# Fitting a small helical binder to nucleoside 2-deoxyribosyltransferase

How do you grip a surface that mixes grease, charge and exposed backbone? This site on nucleoside 2-deoxyribosyltransferase posed that problem. Covering nonpolar side chains is generally favorable, but polar groups that lose their water need new partners.

Target sequence: MIGKIFEAPEFVEITGPLIFLAGPIQGAPQWHHDAIAIIRRLDRRVSIASPYRHKEPEGEFTEKMFNEQVDWETEYLNCAAQNGVILFWLAKEAKHSCKRAYAQTSRFELGEWKERTVRLSGTLIVGIEEGFTGARYILRRFMQDRPHVVIVNNLDELCHRAVHAVQFMDWSHK

Starting minibinder, 77 residues long: MKEELLKLVDKMPDDGGWQYVVDRVFKELLRLGGEKVFDKVKKKIDKKYIKTRKEKGYLDAADAKKALVEVLSKIKD

A script chose the edits, and each candidate was compared with the baseline, the best design up to that point. All structures and changes in binding were computed, and none was confirmed by measurement. Below, residues numbered above 100 belong to the target and the rest to the binder.

## The binder's helices and the loop beside them

The first candidate combined K42M and R53H in the binder's third helix. Lys42 lay against the target's Val118 and hydrogen-bonded to the backbone of Asp145, while Arg53 grazed Met143. With both edits, binding was expected to decrease relative to the baseline. No reliable bound arrangement emerged, and neither edit could be blamed alone.

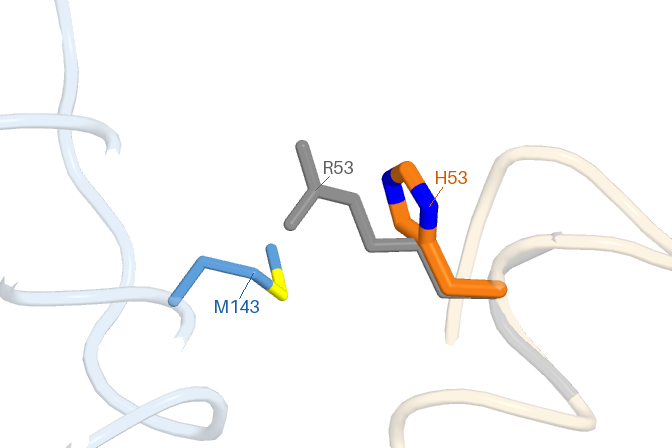
R53H near target Met143, overlaid on the earlier pose, with the old side chain gray, the new one orange and target residues blue. Throughout, dashed lines are the polar contacts of just the one model drawn; a bond that most other predictions lack is treated as absent in the text.

L30F replaced a second-helix leucine that rested on the target's Arg119. The prediction classed it as roughly affinity-neutral, so leucine stayed. Phenylalanine met the same arginine, apparently with little use for its extra bulk.

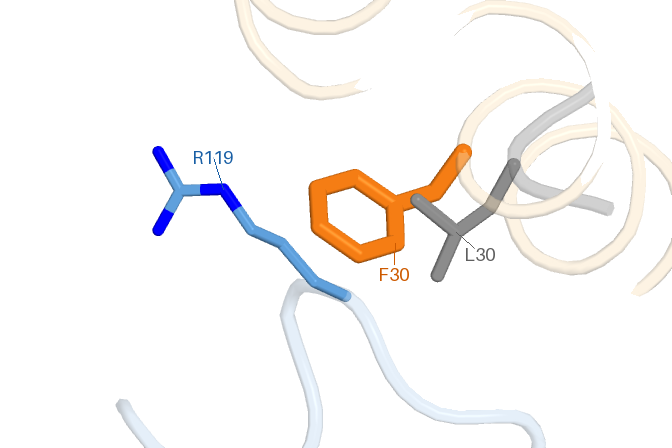
L30F beside target Arg119.

Next came D15N with R24G. Asp15, in a binder loop, brushed the target's His164, and Arg24 hydrogen-bonded to both the side chain and backbone of Ser172. Put simply, the pair was predicted to make the binder stick less tightly. Its placement became uncertain, perhaps because glycine both removes those bonds and loosens a helix.

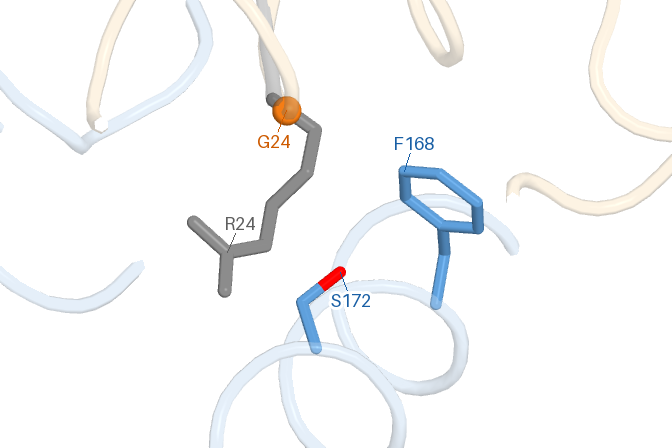
R24G overlaid on the earlier pose, with target Phe168 and Ser172.

D15N was then paired with K27N, changing the aspartate near His164 and a lysine that leaned on the target's Ser121. Against the baseline, this candidate ranked lower for predicted binding. Its contacts could not be assigned, though asparagine at 27 may have been too short to reach the target's loop.

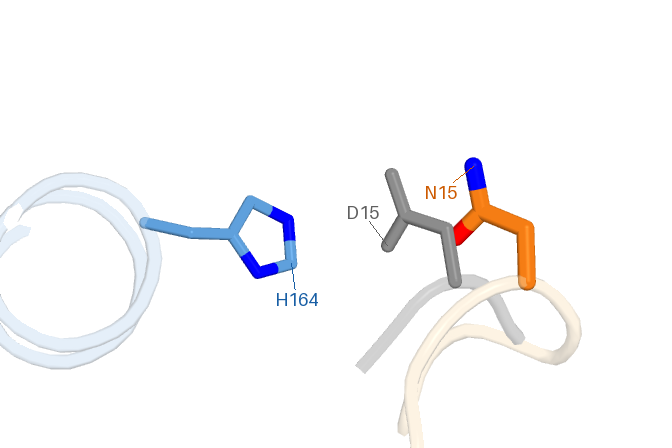
D15N overlaid on the earlier pose, with target His164.

D39G replaced an aspartate that formed a salt bridge with the target's Arg119. The computed outcome was a loss of binding, with no dependable model of the complex. Removing the charge pair, making the helix more flexible, or both could account for it.

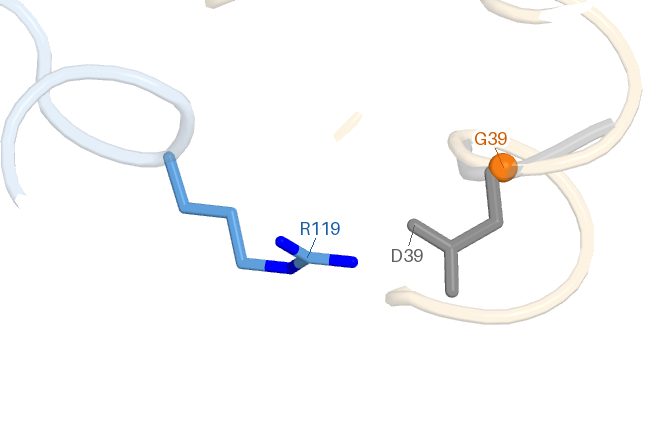
D39G overlaid on the earlier pose, with target Arg119.

## Along the second helix

V22H and R24N changed a valine touching the target's His148 and the arginine bonded to Ser172. This candidate probably bound less strongly, according to the prediction. It found no clear seat on the target. Histidine may have crowded His148, or asparagine may have fallen short of Ser172.

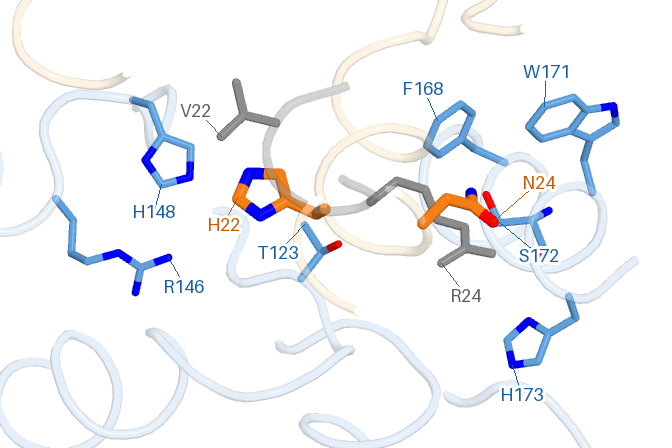
V22H and R24N overlaid on the earlier pose, with target residues including His148, Phe168 and Ser172.

Q19A trimmed a glutamine that hydrogen-bonded to the target's backbone at Leu124 and Val150 and nestled against His148 and Val149. With alanine there, binding was expected to decrease, and the binder could not be placed reliably. A methyl group cannot link two stretches of backbone as an amide can, which likely explained the drop.

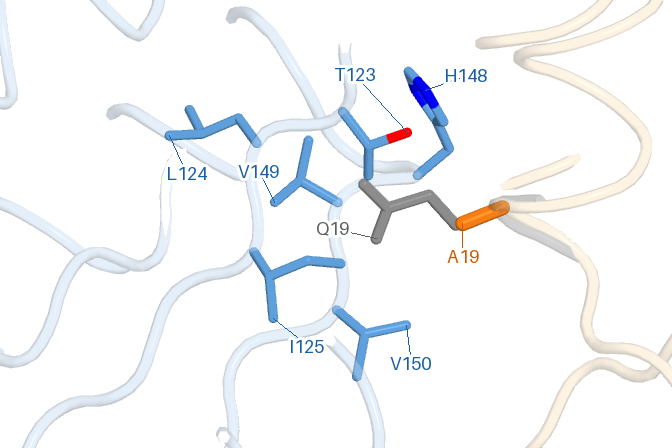
Q19A overlaid on the earlier pose, with target residues including Leu124, His148, Val149 and Val150.

V21I came with R24H. Val21 had no consistent target partner, whereas Arg24 held Ser172. The pair was classed as affinity-reducing in the prediction, and its bound geometry was unresolved. Every replacement of Arg24 had now accompanied a loss, suggesting that its reach mattered, although it was never edited alone.

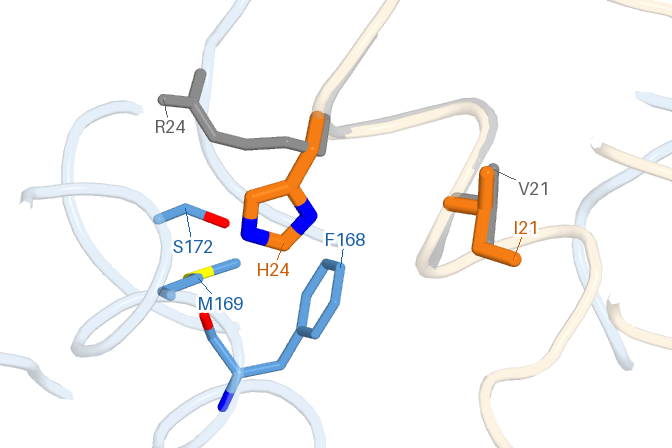
R24H and V21I overlaid on the earlier pose, with target Phe168, Met169 and Ser172.

## Around the target's Pro147

Y49F removed the hydroxyl from a tyrosine that sat against the target's Pro147 and His148 and hydrogen-bonded to the Pro147 backbone. In short, the binder was predicted to stick far more tightly, and this became the baseline.

Phe49 gave up the bond but kept the ring contacts. Elsewhere, the binder's Asp15, Trp18 and Tyr20 gained contact with His164, Val150 and Met169 respectively, while Ile50 left Met143. The hydroxyl may have cost more to strip of water than its bond repaid, or kept the binder from settling.

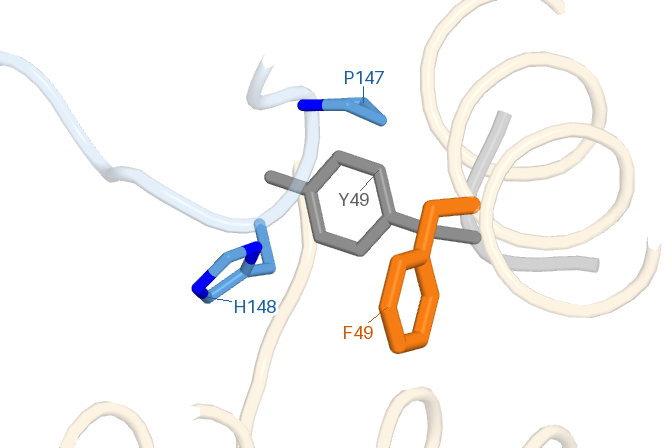
Y49F beside target Pro147 and His148.

D46E and I50W enlarged two residues that both touched the target's Pro147. Compared with the new baseline, the candidate ranked lower for computed binding. Glu46 kept the proline contact, Trp50 traded it for Met143, and Arg53 gained a bond to the Val149 backbone. The bulky indole possibly disturbed the fit, but its effect was not isolated.

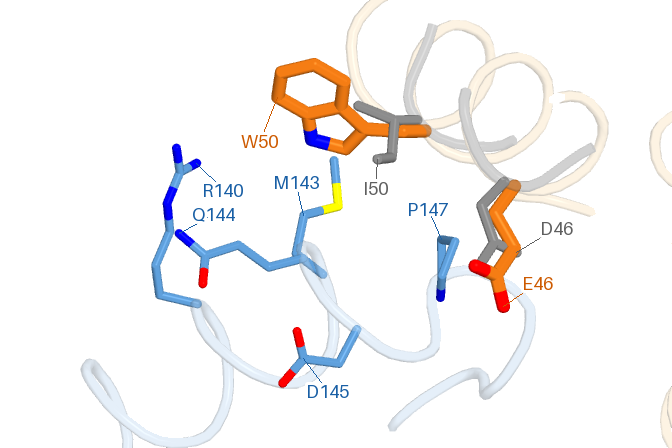
I50W and D46E with target residues including Met143 and Pro147.

R53K swapped one positive residue for another. In this baseline, Arg53 lay along the target's Met143 and hydrogen-bonded to the Pro147 backbone. The predicted result was a large loss of binding, with no trustworthy pose. Charge alone seemed insufficient, since lysine lacks arginine's reach and flat hydrogen-bonding head.

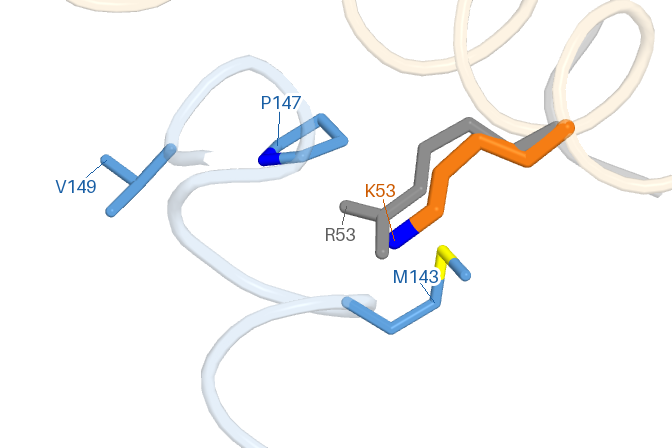
R53K overlaid on the earlier pose, with target Met143, Pro147 and Val149.

## The flanks, near His164, Met143 and Leu120

G17A added a methyl group to a second-helix glycine that skimmed the target's His164 and Ala165. The modelled variant probably bound more strongly, and it was carried forward. Ala17 fitted against His164 and Phe168, plausibly filling a small gap while also steadying the helix.

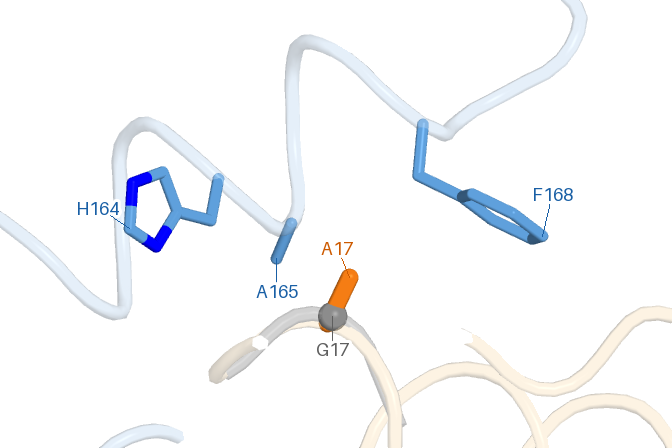
G17A with target His164, Ala165 and Phe168.

I50D put a carboxylate in place of an isoleucine that now contacted both Met143 and Pro147 on the target. Binding was expected to fall sharply. Asp50 scarcely reached either partner, and Lys42 lost its bond to the Asp145 backbone. This nonpolar patch likely offered a short, charged side chain nothing in exchange for its water.

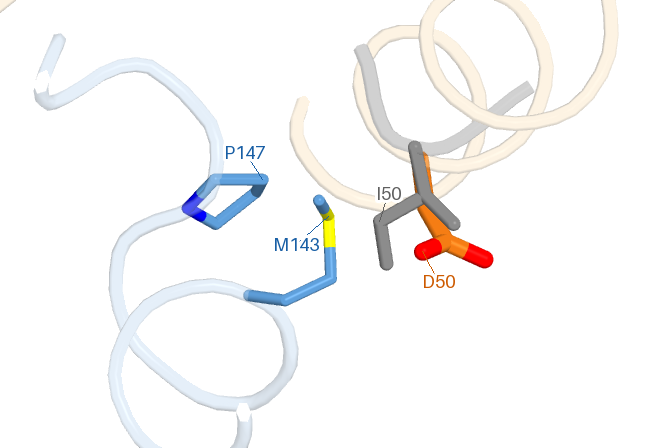
I50D beside target Met143 and Pro147.

D15N returned alongside K27Y. By now Asp15 rested on the target's His164, and Lys27 on Leu120 and Ser121. The prediction classed the pair as affinity-enhancing, and both edits joined the baseline. Asn15 and Tyr27 kept the same partners, so the contacts did not explain the gain. A ring might cover Leu120 better than lysine did, but neither edit could take sole credit.

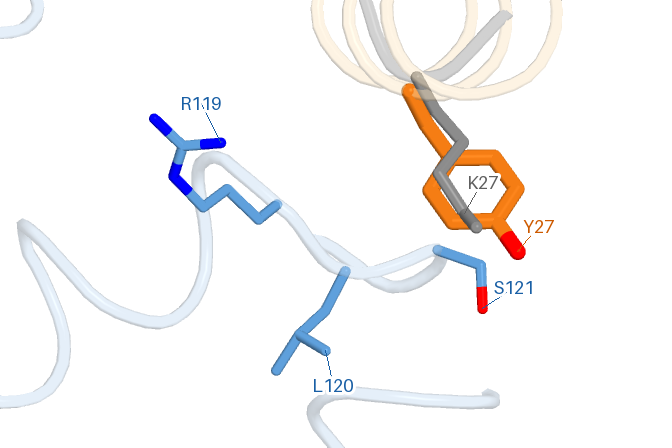
K27Y with target Arg119, Leu120 and Ser121.

## Around the target's His148

F26Y added a hydroxyl to a ring lying against the target's His148. The variant ranked about level with the baseline for predicted binding, and Phe26 was retained. Tyrosine made the same contact, suggesting that the hydroxyl had little to do there.

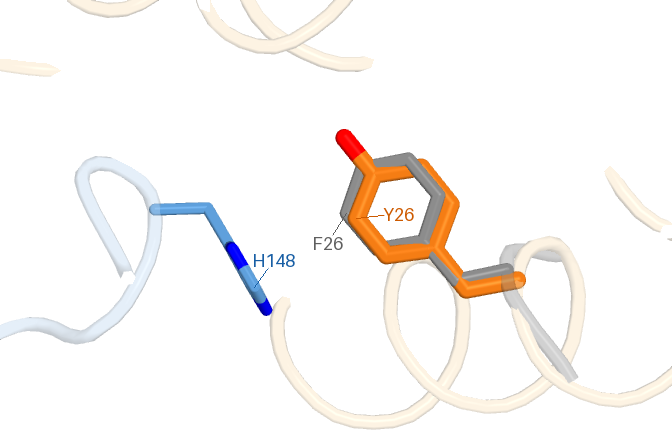
F26Y beside target His148.

D23Y replaced an aspartate that hydrogen-bonded to the target's Thr123 and His148 and formed a salt bridge with Arg146. The modelled outcome for binding was a loss.

Tyr23 bonded to Thr117 and spread across a broad patch including Val118, Leu124 and His148. However, the salt bridge vanished, the binder's Lys42 ended up near the like-charged Arg146, and Gln19 lost its bond to Leu124. Trp18 and Gln19 also parted from His148. Wider coverage apparently could not repay the disrupted polar network.

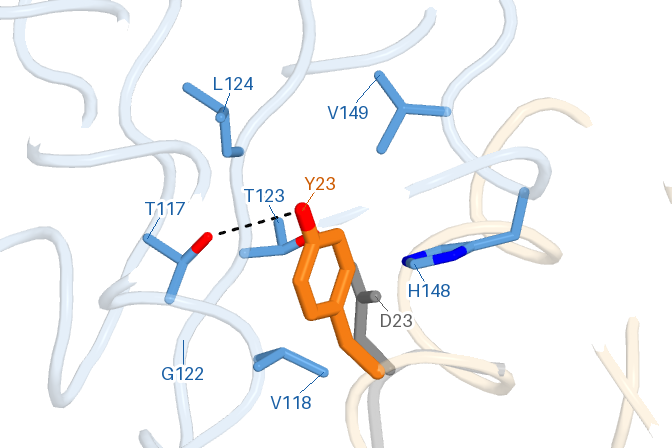
D23Y with target residues including Thr117, Thr123, Leu124 and His148.

F49A removed the ring that covered the target's Pro147 and His148. By the prediction, this variant probably bound less strongly. Ala49 kept only His148, and although Met12 and Tyr20 found new contacts, Asn15 and Ala17 lost theirs. Read alongside Y49F, this suggested that the position suited a full nonpolar ring.

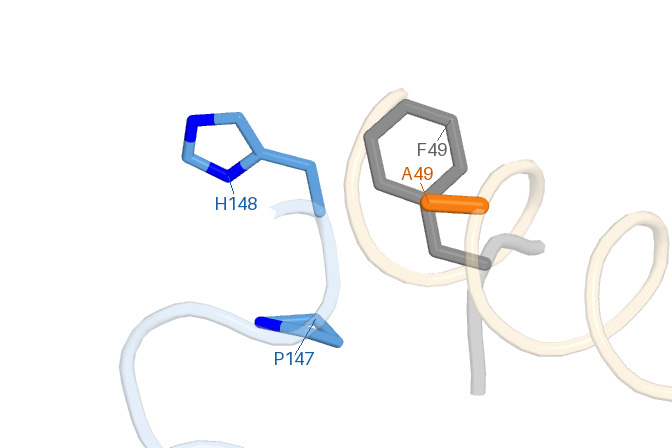
F49A beside target Pro147 and His148.

W18F was combined with E35K. Trp18 lay across the target's His148 and Val150, and Glu35 formed a salt bridge with Arg119. With these edits, binding was expected to decrease. Phe18 only grazed its neighbors, Lys35 had no lasting partner, and Gln19 lost its bond to Val150. The smaller ring, the reversed charge or both could have been responsible.

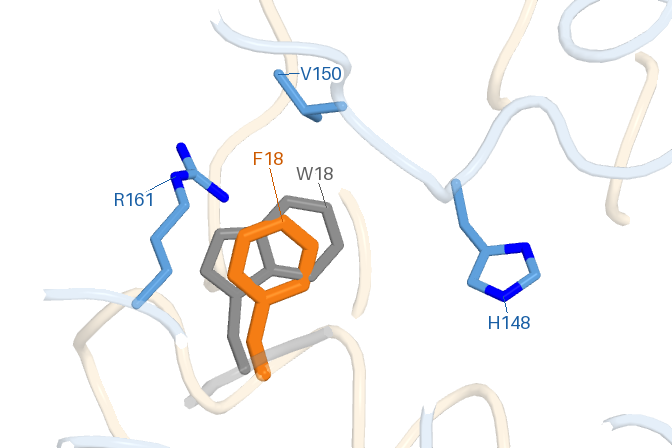
W18F with target His148, Val150 and Arg161.

## What this surface asks of a binder

The best design carried Y49F, G17A, D15N and K27Y. It ranked far above the start for predicted binding, and its interface was modelled with confidence.

Final sequence: MKEELLKLVDKMPDNGAWQYVVDRVFYELLRLGGEKVFDKVKKKIDKKFIKTRKEKGYLDAADAKKALVEVLSKIKD

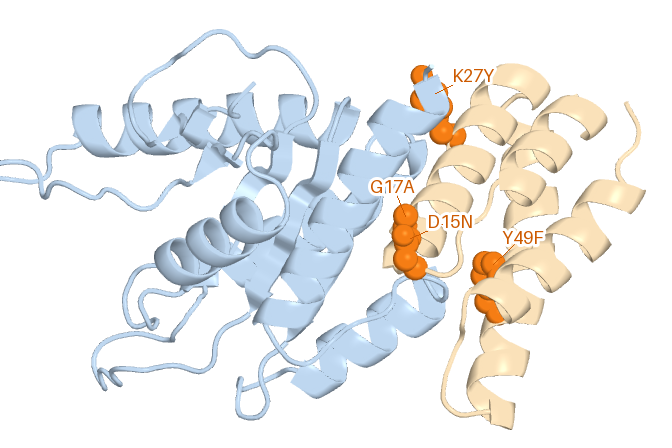
The final complex, with the target pale blue, the binder pale orange and side chains that differ from the start as orange spheres.

The predictions favored nonpolar cover around the target's Pro147 and His148: phenylalanine at binder position 49, isoleucine at 50 and probably tryptophan at 18, with either phenylalanine or tyrosine at 26. On the flanks, they favored alanine at 17 against His164 and Phe168, and Asn15 with Tyr27 as a pair.

They also favored precisely placed polar groups. Gln19 and Arg53 met the target's backbone, while acidic residues faced its arginines, Asp23 at Arg146 and Asp39 at Arg119. The case for keeping Arg24, Glu35 and Lys42 was less certain, because each was changed only alongside another edit.

The changes to avoid, on these predictions, were removing those acids, shortening Gln19 or Arg53, putting a carboxylate against Met143 and Pro147, shrinking the ring at 49, and adding bulk at the expense of a well-matched polar network.